Engineer: The target is a Cupin type-2 domain-containing protein: MSGRYTTNLEMEGVSEGINFGAMMVTVPPGGATDGHSHESAEIWVVDRGTGYVELPNRRMTLRPGTPVEIPARTVHTAFADDAEPLVFLSLWWKRVG

The starting antibody Fv, numbered sequentially along each chain, is: VH: EVQLQESGPSLVKPSQTLSLTCSVTGDSVSRNRYSWIRKFPGNKLEYMGYINVNGKTFYHPSLKSRISITRDTSKNQYYLQLNSVTTEDTATYYCARHLFSYWGQGTSVTVSS VL: DIVLTQSPATLSVTPGDSVSLSCRASQSVDEILHWYQQKSHESPRLLIKYTEMRISGIPSRFSGSGSGTDFTLSINSVETEDFGMYFCQQFYFGLFTFGGGTKLEIK

Computed backbone of the complex, before any changes:
Amino acid sequence: MSGRYTTNLEMEGVSEGINFGAMMVTVPPGGATDGHSHESAEIWVVDRGTGYVELPNRRMTLRPGTPVEIPARTVHTAFADDAEPLVFLSLWWKRVG
Amino acid sequence: EVQLQESGPSLVKPSQTLSLTCSVTGDSVSRNRYSWIRKFPGNKLEYMGYINVNGKTFYHPSLKSRISITRDTSKNQYYLQLNSVTTEDTATYYCARHLFSYWGQGTSVTVSS
Amino acid sequence: DIVLTQSPATLSVTPGDSVSLSCRASQSVDEILHWYQQKSHESPRLLIKYTEMRISGIPSRFSGSGSGTDFTLSINSVETEDFGMYFCQQFYFGLFTFGGGTKLEIK
């Protein structure tokens, strides 16, 4: 159980020329995502559950009502707490080049 | 239903290496962060270090020169090695999983000549 | 390193009393502060995560509050099973750090 399940979301009304998308991420209870970085920046909006994201030098709580930003090219790993899945919407973007 | 159990010697001589094993059931050691913590006489807890999902380790700076945490996913175990022990390493050693919701029962280790 | 200072070191109380245990951090840890209980001959048990979130199965008489550098664990109407050690823990910065503990004992 690698610790996440991702569903890409279709978007309506997004301006042309913006490399933007959305995905719903589910991390099983007690699970974690792979640590990685990428060119896109992300905003995570928690739907349900709790956990945290680990950045190189600090951690941020993941909970409903408190969005977090993951800057581009920043290594990050999400961890779900034990009681229930951590489910969040990722809104991501990058410059088209 | 995650369970952790420490095993290893209860007595180690100064200057030798302390080696402990944590056996995990109900979870895979490769799916989460697993840690070693110790409790000194006088009830002070010290976080020693962890091994992450990707196998990367992080150690307390004061222990970094003599600590090693490794794992064997086929046995579902992870290990502590602490080199060059002194009597100040006498403690109860615990293995624990992420957020420390799951702890082993602890194993007492005395360092004495 | 972040140092967590717990006070008082010992609290002697009668069952039924309400108490507050303090945890002070040497620098801000935001809300990423956990509380553990350790009874004699047992492993630590997580009571409260992220300052205020009580773990499932923990009695409602336990509550947490605070932010930044000052945190409190409150026990409303102490019961006999509550006696033991209480530790705070931060993991806001890389290495996880524990406080020195507060012993809750019967008067």
């Amino acid at each position: 159980m690698s610790g996440r399940y991702t569903t890409n979301l279709e978007m309506e009304g997004v301006s042309e020329g913006i490399n933007f998308g959305a995905m719903m991420v589910t991390v099983p209870p007690g699970g974690a995502t792979d640590g990685h970085s990428h060119e896109s920046a992300e905003i995570w909006v928690v739907d349900r559950g709790t956990g945290y994201v680990e950045l190189p030098n600090r951690r941020m709580t993941l909970r409903p009502g408190t969005p977090v930003e993951i800057p581009a090219r920043t290594v990050h790993t999400a961890f779900a707490d034990d009681a229930e899945p951590l489910v969040f919407l990722s809104l991501w973007w990058k410059r088209v080049g | 239903e995650v369970q952790l159990q420490e095993s290893g010697p209860s007595l180690v001589k100064p200057s030798q290496t302390l080696s402990l094993t944590c056996s995990v059931t109900g979870d895979s050691v490769s799916r989460n962060r697993y840690s070693w913590i110790r409790k000194f006489p006088g009830n002070k807890l010290e976080y020693m270090g962890y091994i992450n999902v990707n196998g990367k380790t992080f150690y307390h700076p004061s222990l970094k020169s003599r600590i090693s945490i490794t794992r064997d996913t086929s046995k579902n175990q992870y290990y502590l090695q602490l080199n060059s022990v002194t009597t100040e390493d006498t403690a109860t050693y615990y293995c624990a999983r992420h957020l420390f919701s799951y702890w082993g029962q602890g194993t007492s280790v005395t360092v004495s000549s | 390193d972040i140092v967590l200072t717990q006070s008082p070191a010992t609290l002697s109380v009668t069952p039924g009393d309400s108490v507050s245990l303090s945890c002070r951090a040497s620098q801000s840890v935001d809300e990423i502060l956990h509380w553990y209980q350790q009874k004699s001959h047992e492993s630590p048990r997580l009571l409260i995560k992220y300052t205020e979130m009580r773990i499932s199965g923990i009695p409602s008489r336990f509550s947490g509050s605070g932010s930044g550098t000052d945190f409190t664990l409150s026990i409303n109407s102490v019961e006999t099973e509550d006696f033991g050690m209480y530790f705070c823990q931060q993991f806001y910065f890389g290495l996880f750090t524990f406080g020195g503990g507060t012993k809750l004992e019967i008067k």

Analyst: All structures and binding effects here are computed predictions that experiments would have to confirm.

Engineer: What does VH S101I + VL G94Y do to the starting design?

Analyst: It is expected to hurt binding greatly. Originally, VH S101 in CDR-H3 hydrogen-bonds to target D82, and the backbone of VL G94 in CDR-L3 bonds to target R59. Isoleucine has no hydroxyl to offer, and tyrosine may crowd the glycine's site, but the mutant cannot be placed reliably on the target, so both reasons are inferences.

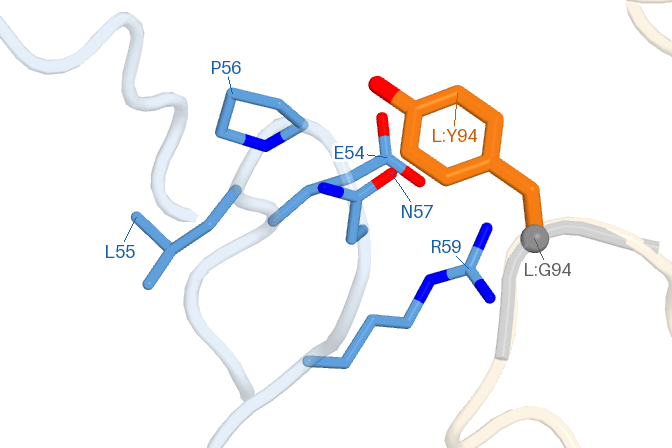
VL G94Y is shown near target E54, N57 and R59, with the old side chain gray, the new one orange and target residues blue. In every panel, a dashed line is a polar contact in that particular model; the text follows the consensus of the predictions, so the two can differ.

Engineer: What about VH L99H + VL E31R?

Analyst: Predicted binding is about the same. VL E31 in CDR-L1 gives up a hydrogen bond to target T61 and a salt bridge with target R63, which now faces another positive charge. In CDR-H3, VH H99 turns leucine's contact with target D81 into a hydrogen bond and rests against target Y52. That gain may offset the loss. Neither edit is kept.

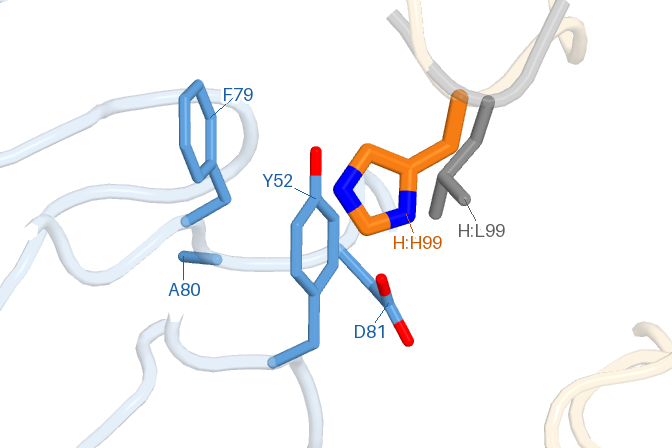
VH L99H is shown with target Y52, F79 and D81.

Engineer: How does VH Y50R + VH S101H fare?

Analyst: It is expected to leave affinity essentially unchanged, so the start remains the running best. VH position 50 in CDR-H2 is peripheral, grazing target R59 as tyrosine and target E54 as arginine. VH H101 lies against target D82 in place of serine's hydrogen bond, suggesting that this bond is dispensable here.

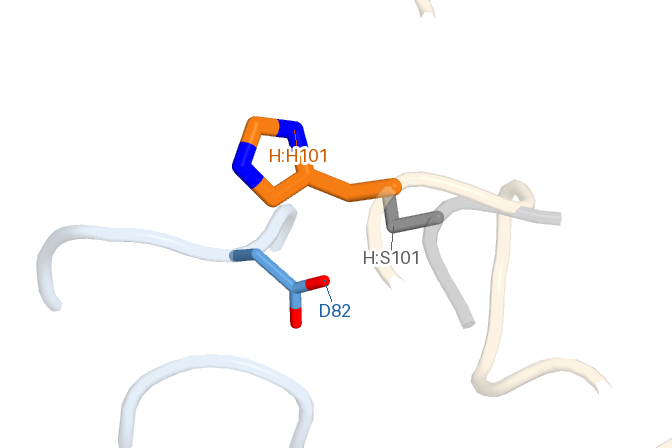
VH S101H is shown beside target D82.

Engineer: And VH S101H + VL K49A + VL F96E?

Analyst: This mutant is predicted to bind much worse, with no dependable model of the complex. VH S101H is tolerated in the previous mutant, so suspicion falls on the VL edits. Alanine cannot make the hydrogen bond to target T50 or the salt bridge with target D81 that framework residue VL K49 supplies. VL F96E also removes a ring lying against target R59.

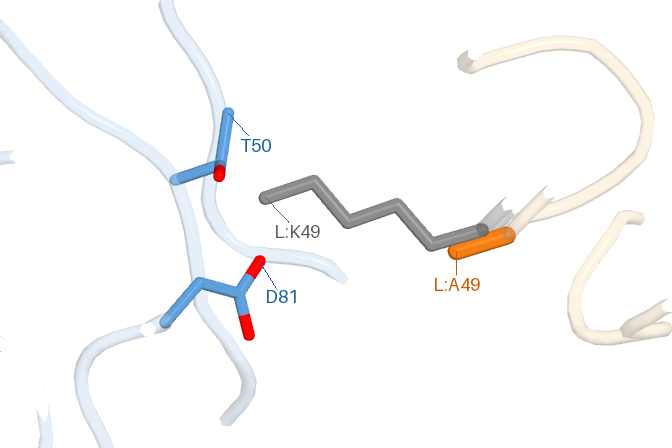
VL K49A is shown with target T50 and D81.

Engineer: What happens with VH N32M + VL G94W?

Analyst: The pair is expected to reduce affinity. VH N32 in CDR-H1 hydrogen-bonds to the backbone of target G30, a role methionine is unsuited to. Tryptophan may distort the loop where VL G94 bonds to target R59. The mutant's placement is uncertain, so its contacts cannot settle the cause.

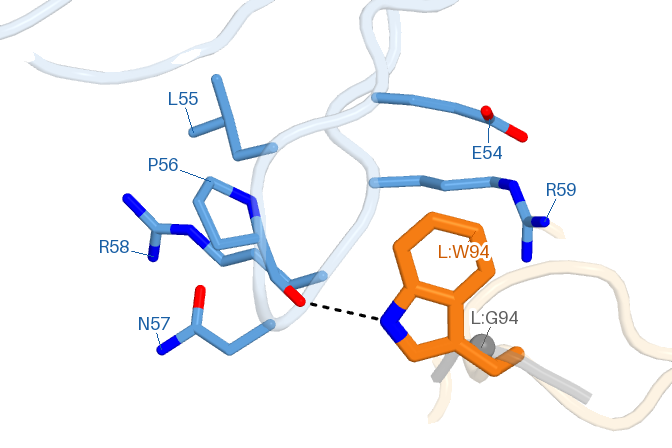
VL G94W is shown near target N57, R58 and R59.

Engineer: How about VH L99I + VH S101F + VL I32F?

Analyst: Together they are expected to hurt badly. In the running best, VH L99 touches target D81, VH S101 bonds to target D82, and VL I32 sits against target R59 and M60. The new rings and the shifted branch may fit these spaces poorly, though there is no trustworthy bound structure to show it.

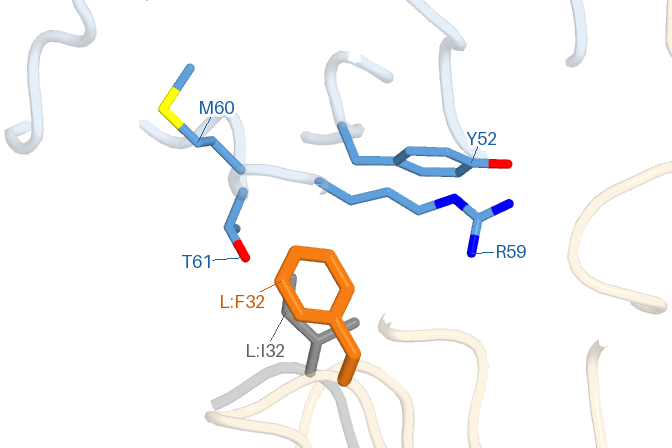
VL I32F is shown with target Y52, R59, M60 and T61.

Engineer: What is the prediction for VL E31Y + VL Y92D?

Analyst: It is predicted to bind far worse, and its binding geometry is unresolved. VL E31Y removes the charge that pairs with target R63, while VL Y92D removes the ring resting on target R58, where the binder's backbone also bonds to that of target R59. An earlier mutant tolerates losing that salt bridge, so the ring may matter more, but neither edit is isolated.

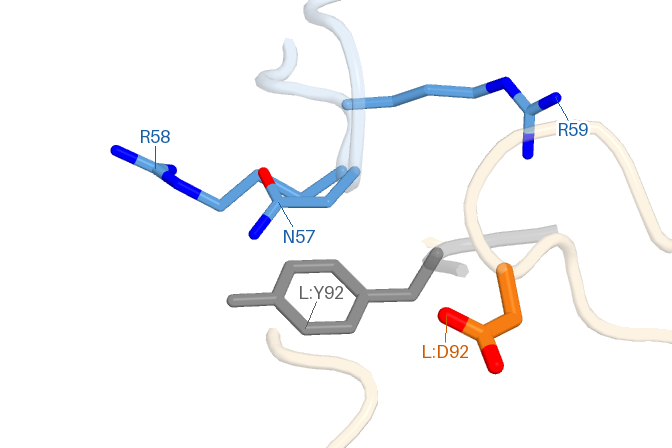
VL Y92D is laid onto the earlier design's pose beside target N57, R58 and R59.

Engineer: What comes of VH N32T + VL F96L?

Analyst: It is expected to neither help nor hurt, and it is not kept. VH T32 trades the bond to target G30 for contact with target G31, while VH R31 and VH V53 engage target A32. VL L96 loses phenylalanine's contact with target R59. The gains and losses plausibly balance.

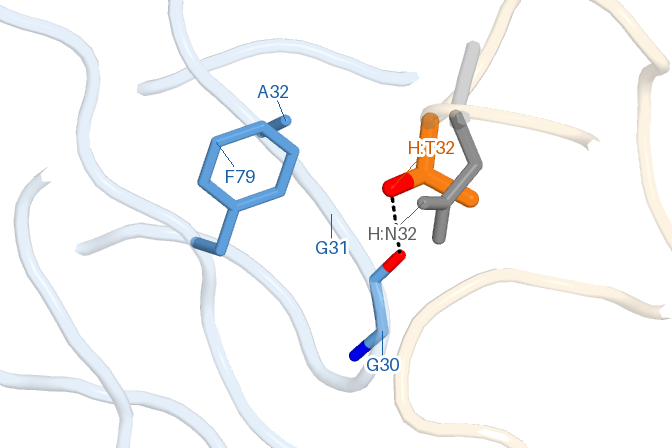
VH N32T is shown with target G30, G31, A32 and F79.

Engineer: And VH R97H + VH H98Y, both in CDR-H3?

Analyst: Predicted affinity stays about level, so the running best stands. VH H97 replaces the salt bridge to target D82 with a hydrogen bond and close contact. VH Y98 still lies against target Y52, without histidine's hydrogen bond. Keeping both target residues engaged may be enough.

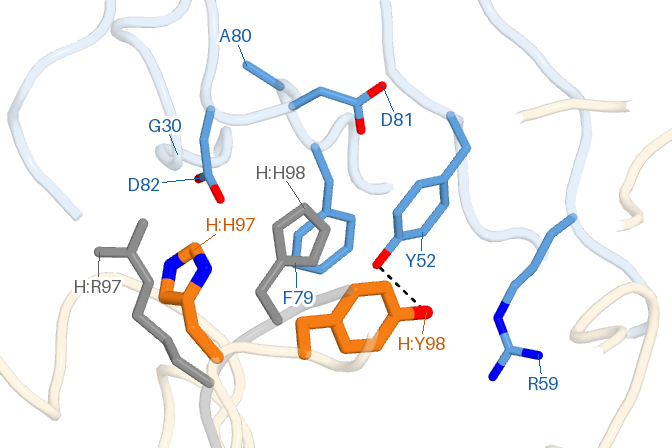
VH H98Y and VH R97H are shown with target Y52, F79 and D82.

Engineer: How does VH R97S + VH L99Y + VL Y92F compare?

Analyst: It is predicted to bind worse. Serine is probably too short to reach target D82 as arginine and histidine do. VH L99Y adds bulk by target D81, and VL Y92F drops the hydroxyl from the ring beside target R58. The modelled complex is too uncertain to separate these effects.

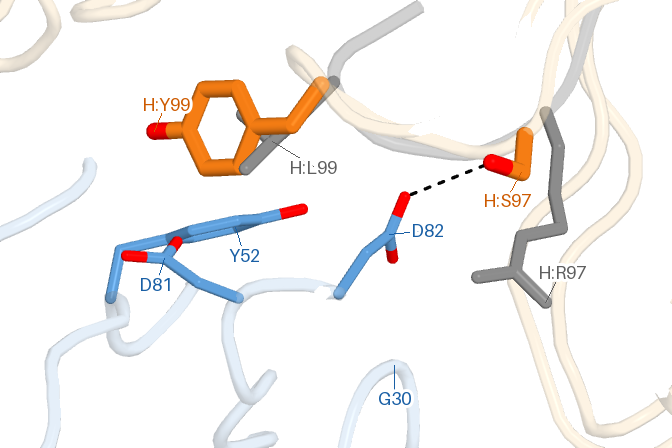
VH L99Y and VH R97S are shown with target Y52, D81 and D82.

Engineer: What about VH R33Q + VL G94R?

Analyst: These edits are expected to hurt. VH R33 hydrogen-bonds to target Y52 and forms a salt bridge with target E54, although it sits near the positive target R59. Glutamine would remove that repulsion but also the bridge, and VL R94 could bring bulk and fresh repulsion to target R59. This is inference, since no reliable arrangement emerges.

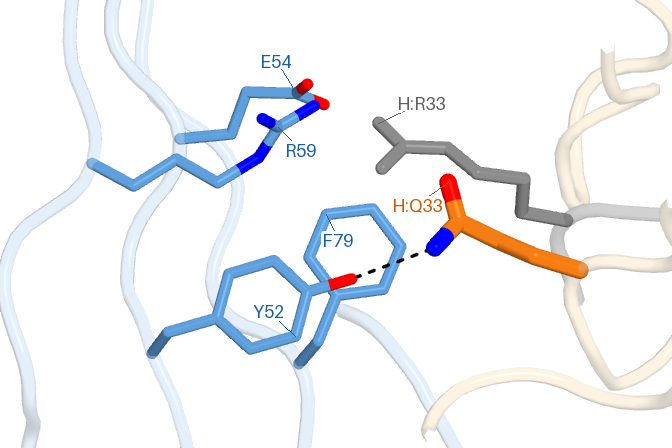
VH R33Q is shown with target Y52, E54, R59 and F79.

Engineer: What does VH R31Y + VL F93H + VL F96Y do?

Analyst: It is predicted to bind about as well as the running best, and is set aside. VH Y31 keeps contact with target M1 and adds target S2. VL H93 hydrogen-bonds to the backbone of target N57, a residue phenylalanine simply leans on, and VL Y96 keeps a ring against target R59. Each position retains its partner, which may explain the tolerance.

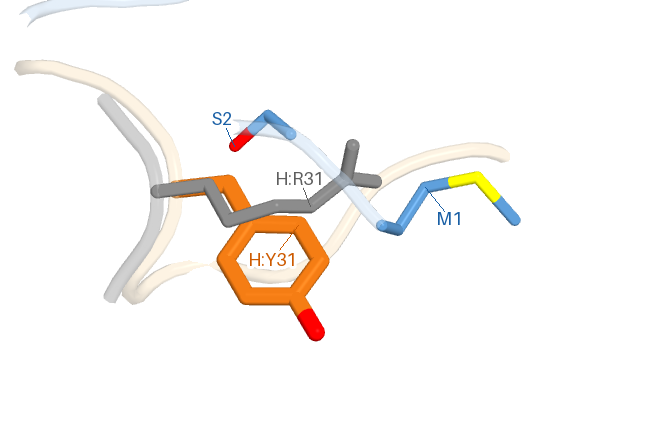
VH R31Y is shown with target M1 and S2.

Engineer: And VH N32T + VL E31D + VL F91Q?

Analyst: This mutant is expected to enhance affinity greatly, and it becomes the running best. VL F91 in CDR-L3 lies against target Y52 and R59, whereas glutamine both touches target Y52 and hydrogen-bonds to it. An amide suits a tyrosine partner, which has a polar hydroxyl as well as a ring. The shorter VL D31 preserves the bonds to target T61 and R63. VH T32 only brushes target G30, but VH R97 now bonds to that backbone, and VH L99 reaches target F79. VL Q91 is a plausible contributor, though no edit can be credited alone.

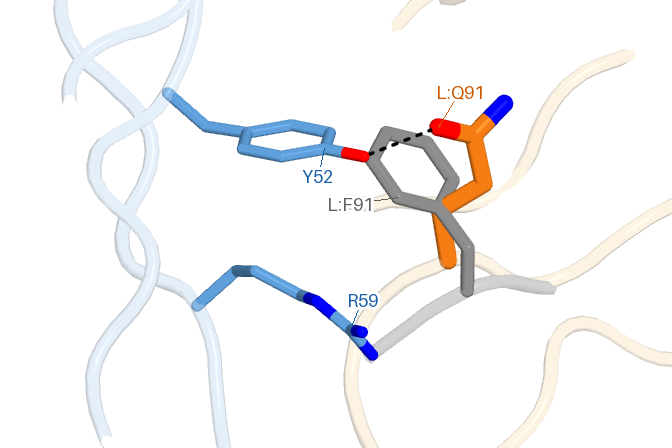
VL F91Q is shown with target Y52 and R59.

Engineer: From there, how does VH R33N + VH R97Q fare?

Analyst: It is expected to reduce affinity sharply. VH N33 still touches target F79 but loses the salt bridge with target E54. VH Q97 has no lasting contact, giving up both target G30 and the bridge with target D82. These shorter, neutral side chains apparently cannot stand in for the arginines.

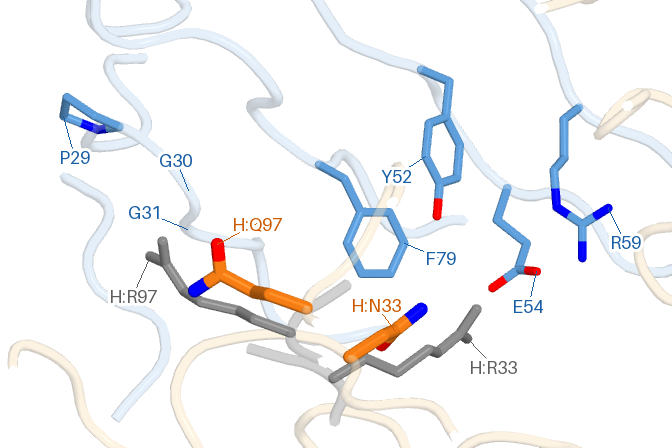
VH R33N and VH R97Q are shown with target G30, Y52, E54 and F79.

Engineer: What happens with VH L99S + VL F93T?

Analyst: The pair is expected to help, and both edits are carried forward. VH S99 gives up leucine's contacts with target Y52 and F79, stays against target D81 and hydrogen-bonds to the backbone of target D82. VL T93 replaces a ring contact at target N57 with a bond to its backbone. Small hydroxyl side chains seem to suit these loops. VH T32 also bonds to target G30, and VH R33 to target Y52, so some benefit may be indirect.

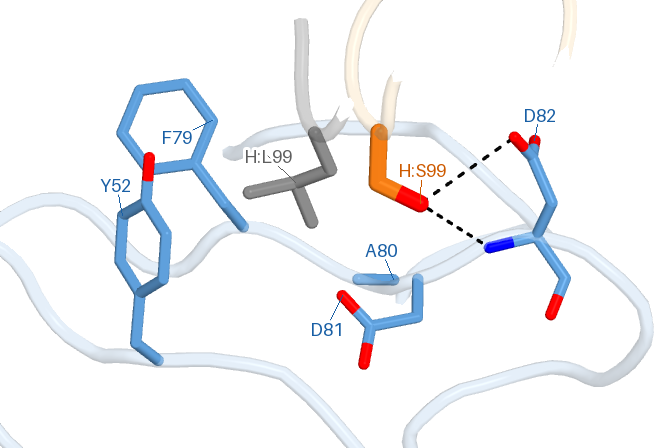
VH L99S is shown with target Y52, F79, D81 and D82.

Engineer: How about VH V53S + VH S99G + VL F96L?

Analyst: It is predicted to bind much worse than the new running best. VH S53 loses valine's contact with target A32, VH G99 loses serine's bond to target D82, and VL L96 only skims target R59. VL F96L also appears in a neutral mutant, so the VH edits are likelier causes, although the background differs.

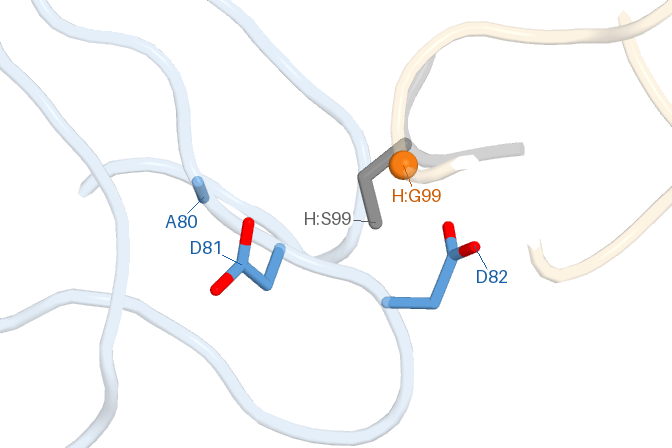
VH S99G is shown with target A80, D81 and D82.

Engineer: What comes of VH Y50W + VL D30S + VL Y92L?

Analyst: These are expected to hurt considerably. VH W50 stays at the fringe of target E54 and R59, and VL S30 loses only a faint contact with target R58. VL L92 keeps the backbone bond to target R59 but no longer rests on target R58, again hinting that tyrosine matters here. The bond from VH S99 to target D82 also disappears.

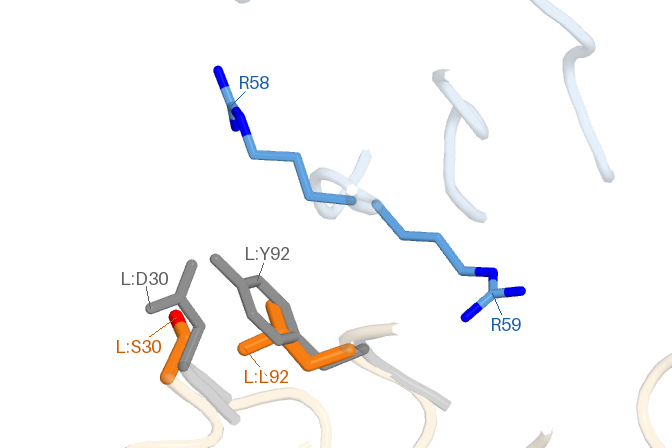
VL Y92L and VL D30S are shown with target R58 and R59.

Engineer: And VH R31L + VL D31L?

Analyst: This is expected to reduce affinity by a large margin. VH L31 settles against target G31 and forms a backbone bond with target A32, where arginine makes only glancing contact. However, VL L31 loses the bonds to target T61 and R63, and VH S99 lets go of target D81 and D82. Those losses probably outweigh the gain.

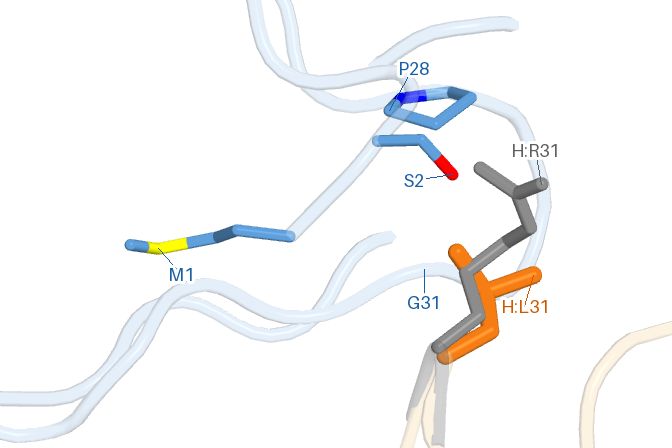
VH R31L is shown with target M1, S2, P28 and G31.

Engineer: Which design is best overall?

Analyst: The one carrying VH N32T + VH L99S + VL E31D + VL F91Q + VL F93T. It is predicted to bind far better than the start, with moderate confidence in the modelled interface. Its sequence is: VH: EVQLQESGPSLVKPSQTLSLTCSVTGDSVSRTRYSWIRKFPGNKLEYMGYINVNGKTFYHPSLKSRISITRDTSKNQYYLQLNSVTTEDTATYYCARHSFSYWGQGTSVTVSS VL: DIVLTQSPATLSVTPGDSVSLSCRASQSVDDILHWYQQKSHESPRLLIKYTEMRISGIPSRFSGSGSGTDFTLSINSVETEDFGMYFCQQQYTGLFTFGGGTKLEIK

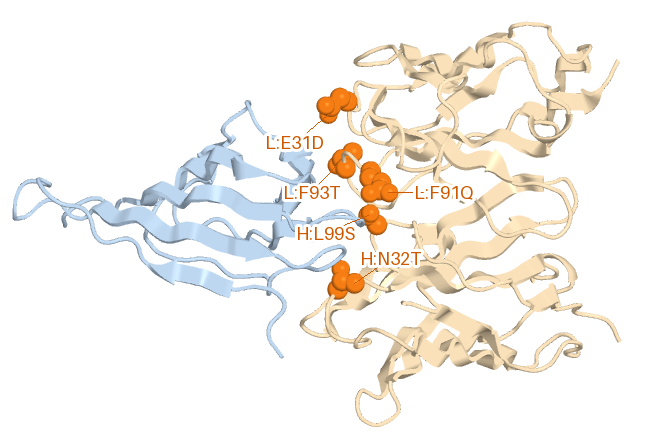
The final complex is shown with the target pale blue, the binder pale orange and side chains that differ from the start as orange spheres.

Engineer: What does this target want from a binder?

Analyst: The predictions favor matched charges: VH R33, VH R97 and VL K49 facing target E54, D82 and D81 respectively, and acidic VL D31 and VL E52 facing target R63. They also favor compact hydrogen-bonding side chains, with VL Q91 at target Y52, and VH T32, VH S99 and VL T93 at the loop backbones of target G30, D82 and N57. Rings supply close packing, notably VL Y50 and VH H98 against target Y52, and VL Y92 against target R58.

They weigh against enlarging VL G94, replacing VL Y92, putting hydrophobic residues at VH 101 or VL 31, and neutralizing VH R33 and VH R97 together. Every mutant combines edits, so these preferences are inferred from patterns rather than established for single positions.